A nanobody against a bacterial DUF488 domain-containing protein, step by step

The starting design is a nanobody, a single antibody domain that reaches its target mainly through three loops, CDR1, CDR2 and CDR3. The target is a DUF488 domain-containing protein from bacteria. Every pose and every change in binding described here is computed, not measured, and whether any of these designs really binds is unknown. Residues are numbered sequentially along each chain.

Target sequence: MQPGKRKIYTLGTSTRTFEEFISLLKSFGIDLIIDVRRFPTSRFEWFKKENLETLLSGESIQYLYMGKEFGGYRSGGYEAYTQSEEFQKALAALKEVSTGRNGAIVCAERFPWKCHRLSIARELEKLKFDVIHIIDEKRTWRPKRRK
Starting design: QVQLVESGGGLVQAGGSLRLSCAVSGRIPSNYVFGWFRQAPGKEREFVAGIAPGYEFIYVADSAKGRFTISRDNAKNSVYLQMDSLKPEDTALYYCAAARPGGSGSDDIAASFDYWGQGTQVTVSS

Structure prediction before any mutation:
């Protein structure tokens, strides 16, 4: 049994309006966004890093950029990067900053299957996180537990 | 190279059923994601259903939930979309698409898919 297992969410900015995005965050009680986009920009003004941080602050949601540490587009592939000392140090920092918070890891893609956040989620599960991938207000799923 | 060929489209009365097939040429790597998209005239392309590697994640759009079922059969190199309780609003050109693993960085669902079929027309008459 794992009462009190640490929970963390993931989701994508996708093509959501800010109203949709904030409603989704509030429905899950998220109070911390950890932005893991290598390039924290968007064709939508509200998802550009500077604007997103300001808008979230107005909703009492903290914004933290960790795209330098966790961003995609890694030479040799992202899976190999997860085994590096740099990634593992960043993962420990992520664990620390999310302590006592309802955090969400955010990247651009609607679904985790083609997003590096799936690899981050797998590493967090090794640290005993319960990782919940948000699709919309009514749909989530969790990675398979290690045996 | 993955090549995708859809079949099974056609004319059907409202309330009817169709089963779309997507034949995948070559071998299907176990780590690919498959999806069905549709595009009605004058509308943007819509993601309808997706199935992830190992079947650990299946998505069906709200407009089709409870009516459409996606499945994949690796032995037959095929992906299917079973469409039940069809409505005139389901009339569209339906595309099979495949995505390789790896980050795209894109907020556009369609941009995440690397391979596309030519499409099969579904027309639902009232």
């Amino acid at each position: 049994m794992q009462p009190g297992k640490r929970k963390i969410y993931t989701l994508g900015t996708s093509t959501r309006t800010f109203e949709e995005f904030i409603s989704l965050l509030k429905s899950f009680g998220i109070d911390l966004i950890i932005d893991v986009r290598r390039f924290p920009t968007s064709r939508f003004e509200w998802f550009k890093k500077e604007n997103l941080e300001t808008l979230l602050s107005g909703e009492s949601i903290q914004y933290l950029y960790m795209g330098k540490e966790f961003g995609g587009y890694r030479s040799g592939g992202y899976e190999a990067y997860t085994q590096s000392e740099e990634f593992q140090k960043a993962l420990a920092a992520l664990k620390e900053v999310s302590t006592g918070r309802n955090g969400a890891i955010v990247c651009a893609e609607r679904f985790p299957w083609k997003c590096h956040r799936l690899s981050i989620a797998r590493e967090l599960e090794k640290l005993k996180f319960d990782v919940i991938h948000i699709i919309d207000e009514k749909r989530t799923w969790r990675p398979k537990r290690r045996k | 190279q993955v090549q995708l060929v859809e079949s099974g489209g056609g004319l059907v009365q409202a309330g009817g059923s169709l089963r779309l097939s997507c034949a995948v040429s070559g071998r299907i790597p176990s780590n690919y994601v498959f999806g069905w998209f549709r595009q009605a005239p004058g509308k943007e392309r819509e993601f309808v259903a997706g199935i992830a590697p190992g079947y650990e994640f299946i998505y069906v759009a709200d407009s089709a939930k409870g009516r459409f079922t996606i499945s994949r059969d690796n032995a037959k190199n095929s992906v299917y979309l079973q469409m039940d309780s069809l409505k005139p609003e389901d009339t569209a050109l339906y595309y099979c698409a495949a995505a390789r693993p790896g980050g795209s960085g894109s907020d556009d669902i369609a941009a995440s898919f690397d391979y596309w079929g030519q499409g099969t027309q579904v027309t639902v008459s009232s």

How does this design sit? Two areas of the binder do most of the work. Around CDR2, binder Phe57 and Tyr59 lie against a greasy patch of the target made by Phe111, Trp113, Ile135 and Trp141. Binder Phe47, from the framework, and Val33, from CDR1, add to the same patch, and binder Asp62 forms a salt bridge with target Arg139. CDR3 meets a more polar, positively charged surface. There, binder Asp107 pairs with target Arg43 and rests on target Ser14, binder Asp114 pairs with target Lys114, and the backbones of binder Ser104 and Gly105 hydrogen-bond to target loop residues. Each step below changes the best design so far, called the baseline.

1. Problem: Take Asp107 in the binder's CDR3 and reverse its charge with D107K. Will this mutation let the binder engage the target more strongly?
Solution: No, less strongly, according to the prediction, so the starting design remains the baseline. Asp107 has a salt bridge with target Arg43 and contact with target Ser14. With Lys107, the model cannot settle on a pose, so no new contacts can be read. A likely reason is charge: lysine would face arginine, positive against positive.

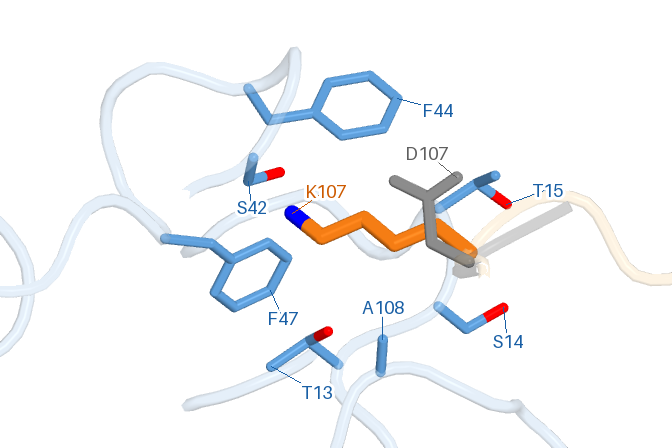
D107K laid onto the earlier design's pose, with the old side chain gray, the new one orange and target residues including Ser14, Ser42 and Phe44 blue. In every panel, a dashed line is a polar contact in that particular model; only those that persist from model to model count as bonds in the text.

2. Problem: One position earlier in CDR3, S106G strips a small polar side chain down to hydrogen. What is the expected binding outcome relative to the baseline?
Solution: Likely impaired, so the mutation is not kept. Ser106 only grazes target Ala108 and Glu109, and the pose with Gly106 is too uncertain to interpret. The contacts explain little here. Perhaps glycine leaves this stretch of the loop too flexible, but that is only an inference.

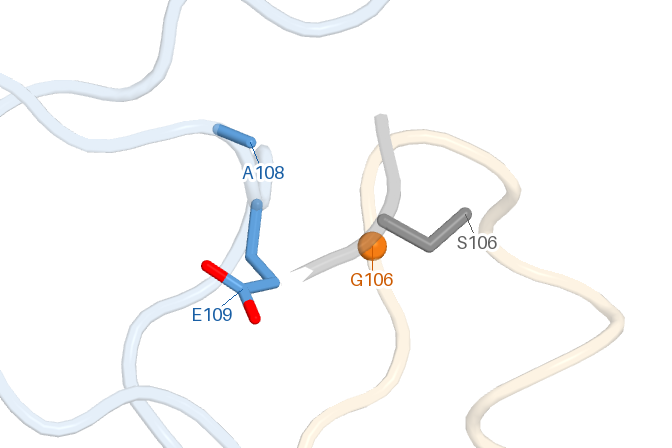
S106G in the binder, near Ala108 and Glu109 of the target.

3. Problem: Arg100, also in CDR3, is long and positively charged. If R100I replaced it with a greasy, uncharged side chain, would binding to the target suffer?
Solution: No, binding is predicted to improve, and R100I joins the baseline. Arg100 touches target Lys114 only lightly, whereas the backbone of Ile100 hydrogen-bonds to that lysine. Nearby, the backbone of binder Gly105 gains a bond to the backbone of Lys114, while Ser104 gives up its backbone bonds to target Tyr73, Glu109 and Lys114. The gain may come from removing a positive charge that sat beside a lysine.

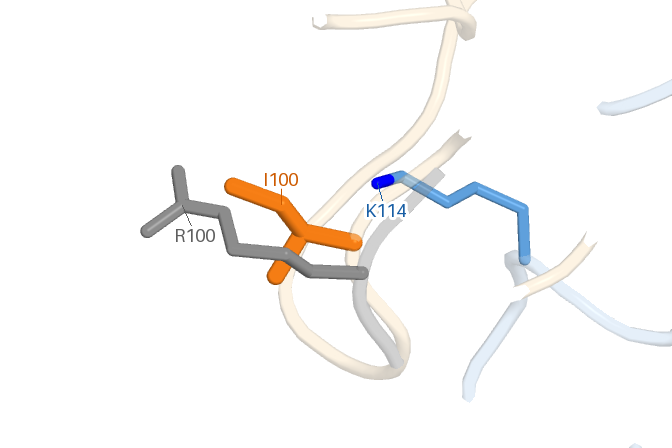
R100I in the binder, beside Lys114 of the target.

4. Problem: Two CDR3 mutations now arrive together. A99Q swaps a small side chain for a longer polar one, and D107E keeps the negative charge but lengthens its reach. Would the pair strengthen how the binder grips the target?
Solution: Yes, the grip is predicted to strengthen, and both mutations are carried forward. Gln99 now lies against target Lys114, which Ala99 only brushed. Glu107 keeps its contact with target Ser14, adds Ser42 and Phe44, and hydrogen-bonds to Ser42 and to the backbone of Arg43. Binder Phe57 loses its contact with target Phe111. The extra length at both positions plausibly helps, though the pair cannot be separated.

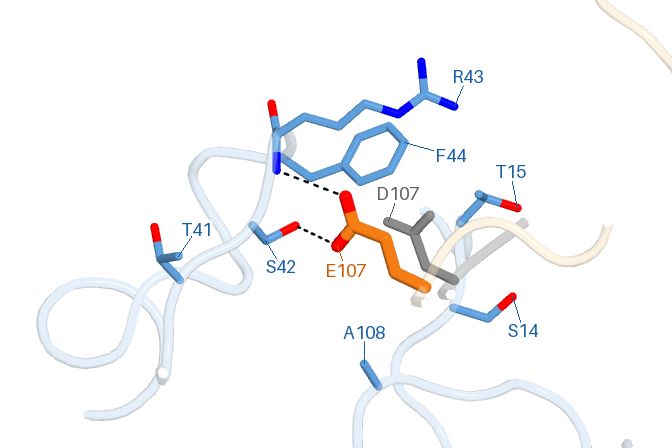
D107E in the binder, among target residues including Ser14, Ser42, Arg43 and Phe44.

5. Problem: What if the aromatic ring in CDR2 disappears? F57G removes it, and Q99I makes position 99 greasy in the same step. Will the binder engage the target more strongly?
Solution: No, far less strongly by prediction, and the baseline stands. Phe57 covers target Trp113, Ile135 and Trp141, and Gln99 covers target Lys114. Neither replacement has a trustworthy pose. Losing an aromatic ring from a greasy, aromatic patch is a reasonable suspect, but Q99I may share the blame.

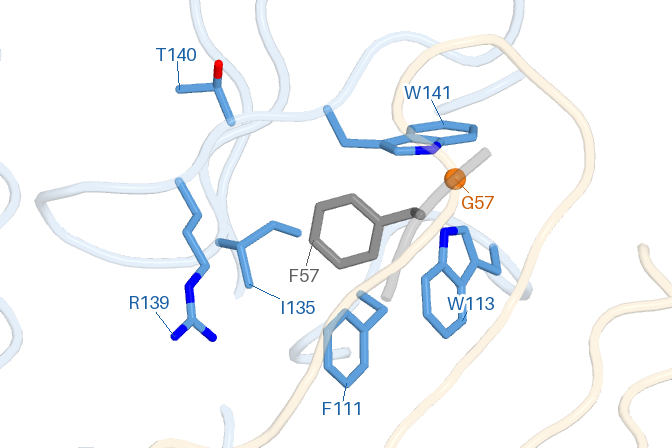
F57G in the binder, facing target residues including Phe111, Trp113, Ile135 and Trp141.

6. Problem: Three mutations come at once: Y32T in CDR1, and G54K and F57W in CDR2. The last trades one aromatic ring for a larger one. What binding outcome should we expect against the baseline?
Solution: Likely improved, and all three are carried forward. Trp57 reaches target Phe111 as well as Trp113 and Trp141, though it gives up Ile135. Positions 32 and 54 have no steady target contact before or after. Some contacts vanish, too: binder Ala52 leaves Trp113, and the backbones of Ile100 and Gly105 lose their bonds to Lys114. Tryptophan's broad ring probably suits this patch, but the three mutations are not tested apart.

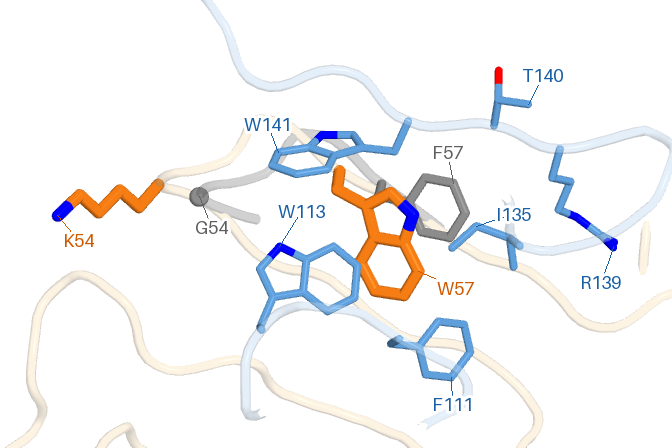
F57W and G54K in the binder, with target residues including Phe111, Trp113 and Trp141.

7. Problem: Return to position 100 in CDR3, where isoleucine now sits. If I100N made it polar again, this time without a charge, would binding suffer?
Solution: Yes, binding is predicted to suffer, and Ile100 stays. Both side chains touch target Lys114 only lightly, and binder Tyr55 even picks up a contact with target Leu118. The contacts therefore do not account for the loss. At most, one may infer that this spot tolerates a greasy side chain better than asparagine.

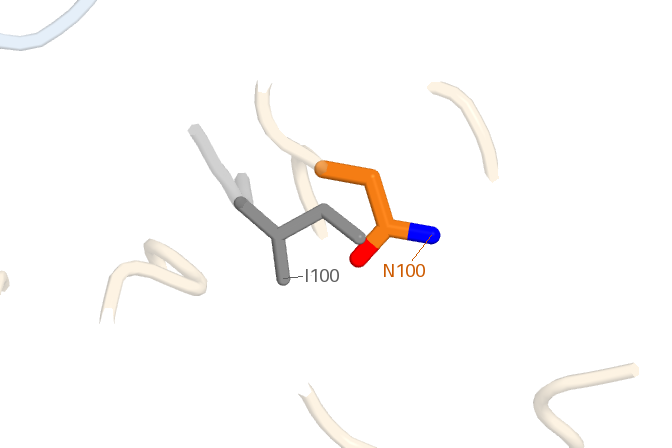
I100N in the binder, with no target residue close enough to be drawn.

8. Problem: Ser112 lies near the end of CDR3. Would S112R, which brings in a large positive side chain, strengthen how the binder grips the target?
Solution: No, the grip is predicted to weaken greatly, and the mutation is dropped. Ser112 lightly touches target Glu109 and Lys114. The model gives no reliable placement for Arg112. Bulk and a positive charge next to Lys114 are the probable trouble, even with Glu109 close by.

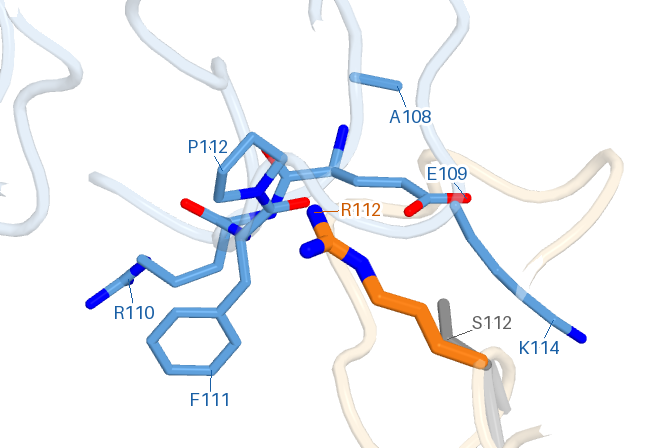
S112R laid onto the earlier design's pose, near target residues including Glu109, Phe111 and Lys114.

9. Problem: Three contact positions change together: W57Y in CDR2, with I100Y and E107R in CDR3. Will this set let the binder engage the target more strongly?
Solution: No, much less strongly by prediction, so none of the three is kept. Trp57 covers target Phe111, Trp113 and Trp141, while Glu107 holds Ser14, Ser42 and Phe44. Ile100 adds only a light touch on Lys114. The new side chains cannot be placed with confidence. Putting a positive charge near target Arg43 is a likely problem, but the fault cannot be assigned to one mutation.

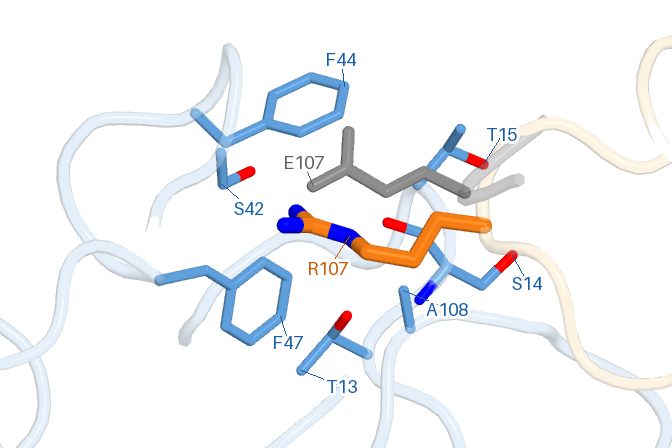
E107R laid onto the earlier design's pose, near target residues including Ser14, Ser42 and Phe44.

10. Problem: D114N is a small change in CDR3: nearly the same size and shape, but no charge. What is its expected outcome relative to the baseline?
Solution: Likely impaired, and by a large margin, so Asp114 stays. It forms a salt bridge with target Lys114. No dependable pose emerges for Asn114. Since this mutation is alone and alters little besides charge, the lost attraction to lysine is the natural inference.

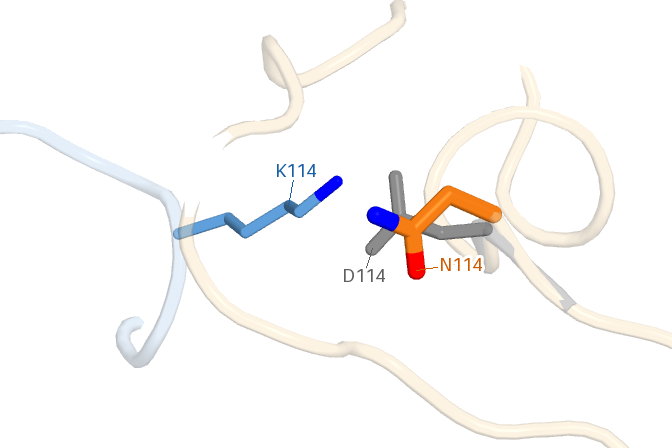
D114N laid onto the earlier design's pose, beside Lys114 of the target.

11. Problem: Now two negative charges go in, Y59E in CDR2 and I100D in CDR3. With arginine and lysine on the target nearby, would binding suffer?
Solution: Yes, binding is predicted to suffer badly, and the baseline is unchanged. Glu59 does form a salt bridge with target Arg139, but it also sits close to target Asp136, a like charge. Tyr59's contacts with Ile135 and Arg139 are replaced by one with Phe111. Around it, binder Asp62 loses its own salt bridge with Arg139, Val60 its backbone bond there, and Phe47 its contact with Phe111. Asp100 still only grazes Lys114. The new salt bridge probably does not repay these losses, though I100D may also contribute.

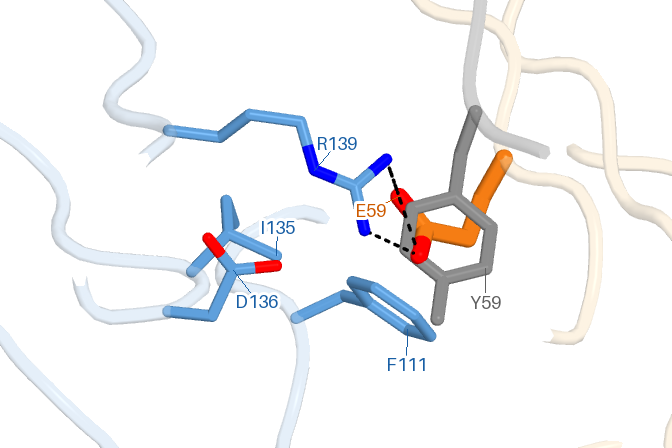
Y59E in the binder, with Phe111, Ile135, Asp136 and Arg139 of the target.

12. Problem: V33L enlarges a greasy side chain in CDR1 while Y59A cuts the CDR2 tyrosine down to a methyl group. Would the pair strengthen the binder's grip?
Solution: No, the grip is predicted to weaken greatly, and neither mutation is kept. Val33 rests on target Trp113, and Tyr59 on Ile135 and Arg139. The pose of the variant is too unsure to show what replaces them. Loss of the tyrosine ring is a fair guess at the cause, but V33L is not ruled out.

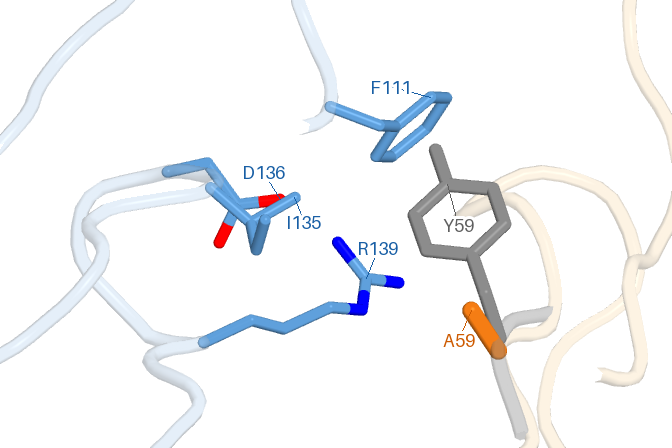
Y59A laid onto the earlier design's pose, near Phe111, Ile135, Asp136 and Arg139 of the target.

13. Problem: S104G removes another small side chain from CDR3. Will it let the binder engage the target more strongly?
Solution: Yes, more strongly by prediction, and S104G joins the baseline. The contacts are slight on both sides of the change: Ser104 brushes target Tyr73 and Lys114, Gly104 brushes Glu109 and Lys114. They do not explain the gain. Glycine's lack of a side chain may let the loop settle more easily, but nothing here shows it.

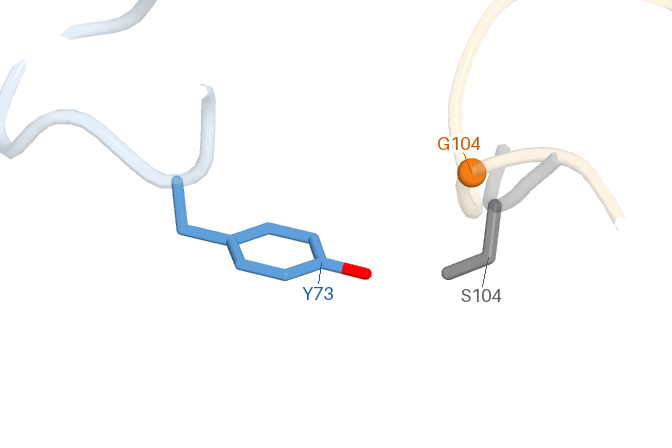
S104G in the binder, near Tyr73 of the target.

14. Problem: Two CDR3 acids lose their charge together, through D108N and D114Q. What outcome is expected relative to the baseline?
Solution: Likely impaired, again by a large margin, so both acids remain. Asp108 has a salt bridge with target Arg43, and Asp114 has one with target Lys114. The variant's pose cannot be trusted. Losing two attractions to positive residues fits the result, but the share owed to position 108 stays unknown.

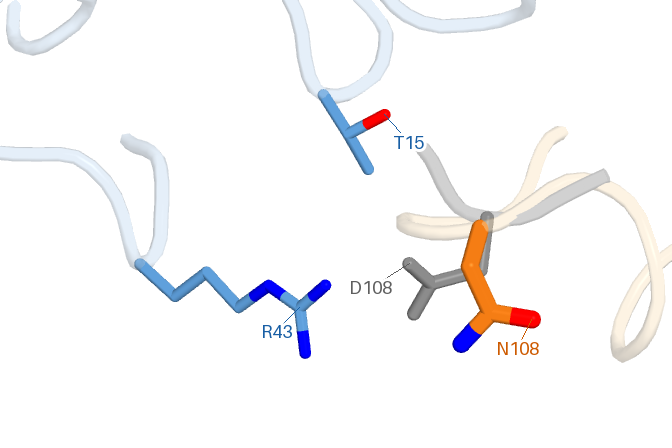
D108N laid onto the earlier design's pose, near Thr15 and Arg43 of the target.

15. Problem: Glu107 entered the baseline alongside another mutation. If E107S now shortened it and took away its charge, with nothing else altered, would binding suffer?
Solution: Yes, a large loss is predicted, and Glu107 stays. It lies against target Ser14, Ser42 and Phe44, hydrogen-bonds to Ser42, and has a backbone bond to Ser14. Ser107 has no firmly modelled position. Serine is probably too short to cover the same surface, and it brings no negative charge.

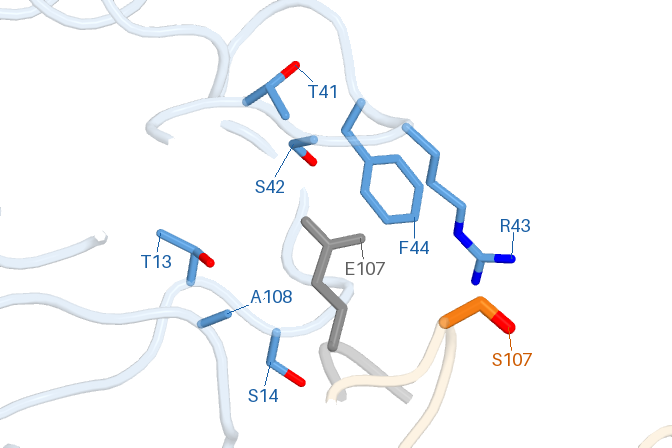
E107S laid onto the earlier design's pose, near target residues including Ser14, Ser42, Arg43 and Phe44.

16. Problem: Y55F and Y59F each remove just one hydroxyl group from CDR2 and leave the rings in place. Would they strengthen the grip?
Solution: No, they are predicted to weaken it greatly, and both tyrosines are retained. Tyr55 lies against target Trp113, Leu118 and Trp141 and has a backbone bond to Trp141, while Tyr59 covers Phe111, Ile135 and Arg139. The variant has no clear pose. Phenylalanine could in principle keep much of this, so the contacts leave the size of the loss unexplained. The missing polar groups may matter, at one position or both.

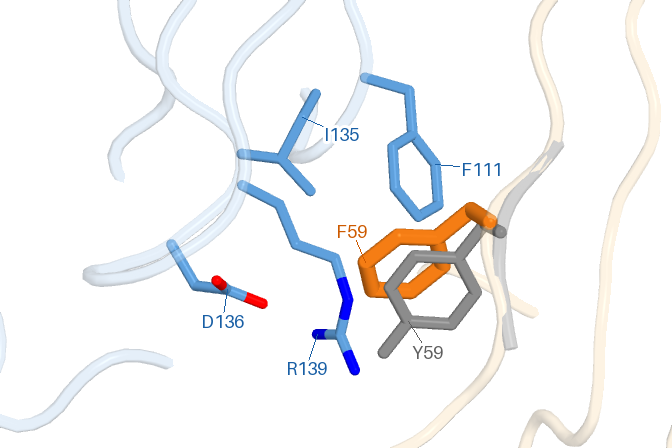
Y59F laid onto the earlier design's pose, near Phe111, Ile135, Asp136 and Arg139 of the target.

17. Problem: Ile28, in CDR1, has no steady contact with the target. Will I28T, from greasy to polar, let the binder engage the target more strongly?
Solution: Yes, more strongly by prediction, and I28T joins the baseline. Thr28 has no steady target contact either, so the interface offers no explanation. Any benefit would have to be indirect, perhaps through the binder's own loop.

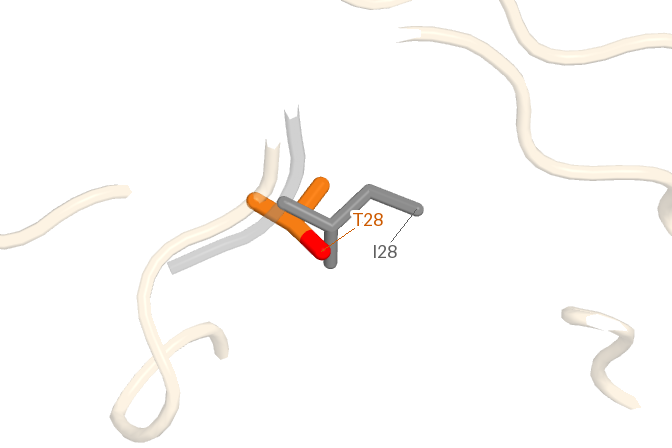
I28T in the binder, with no target residue close enough to be drawn.

18. Problem: Finally, Y59H puts a smaller, more polar ring in CDR2, and P101F puts a large greasy one in CDR3. What should we expect against the baseline?
Solution: Likely impaired, and heavily, so neither is kept. Tyr59 covers target Phe111, Ile135 and Arg139, while Pro101 has no steady target contact. Neither new residue can be placed reliably. Histidine may cover the greasy patch less well than tyrosine, but P101F could also disturb the loop.

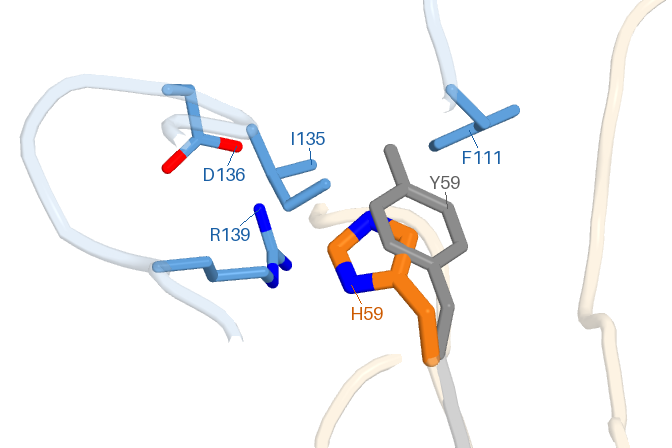
Y59H laid onto the earlier design's pose, near Phe111, Ile135, Asp136 and Arg139 of the target.

The best design overall is therefore the baseline after I28T. It carries I28T, Y32T, G54K, F57W, A99Q, R100I, S104G and D107E, and is predicted to bind far more strongly than the starting design.

Final design: QVQLVESGGGLVQAGGSLRLSCAVSGRTPSNTVFGWFRQAPGKEREFVAGIAPKYEWIYVADSAKGRFTISRDNAKNSVYLQMDSLKPEDTALYYCAAQIPGGGGSEDIAASFDYWGQGTQVTVSS

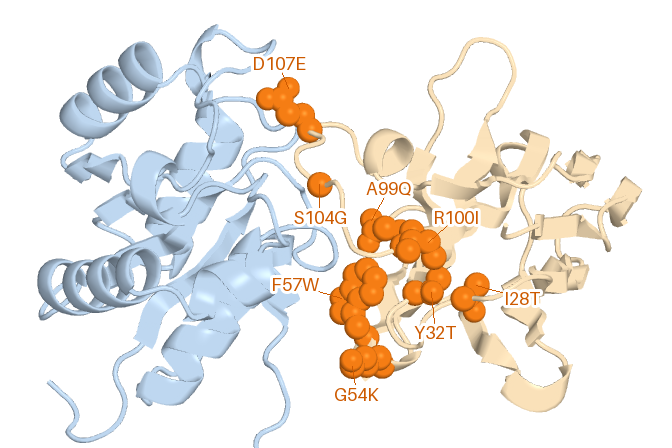
The whole final complex, with the target pale blue, the binder pale orange and the side chains that differ from the start shown as orange spheres.

What does this target want from a binder? The predictions favor two kinds of chemistry, each in its own place.

Against target Phe111, Trp113, Ile135 and Trp141, they favor broad aromatic side chains. At binder position 57, tryptophan is in the best design, while glycine and tyrosine appear only in losing combinations. At position 59, tyrosine is the one to keep: glutamate, alanine, phenylalanine and histidine all accompany large predicted losses, though always with a second mutation present. Tyr55 also looks worth keeping, on the evidence of one paired trial.

Against target Arg43 and Lys114, the predictions favor negative charge. Asp114 has the clearest case, since losing its charge alone is costly. At position 107, glutamate's length and charge both seem useful, and serine alone is a poor substitute. Asp108 probably helps in the same way but is never tested by itself.

Smaller choices matter too. Isoleucine is favored over arginine or asparagine at position 100, serine over glycine at 106, and glycine over serine at 104, even though contacts explain little of this. What should be avoided is added positive charge near Arg43 and Lys114, as with lysine at 107 or arginine at 112, and loss of the rings that cover the greasy patch.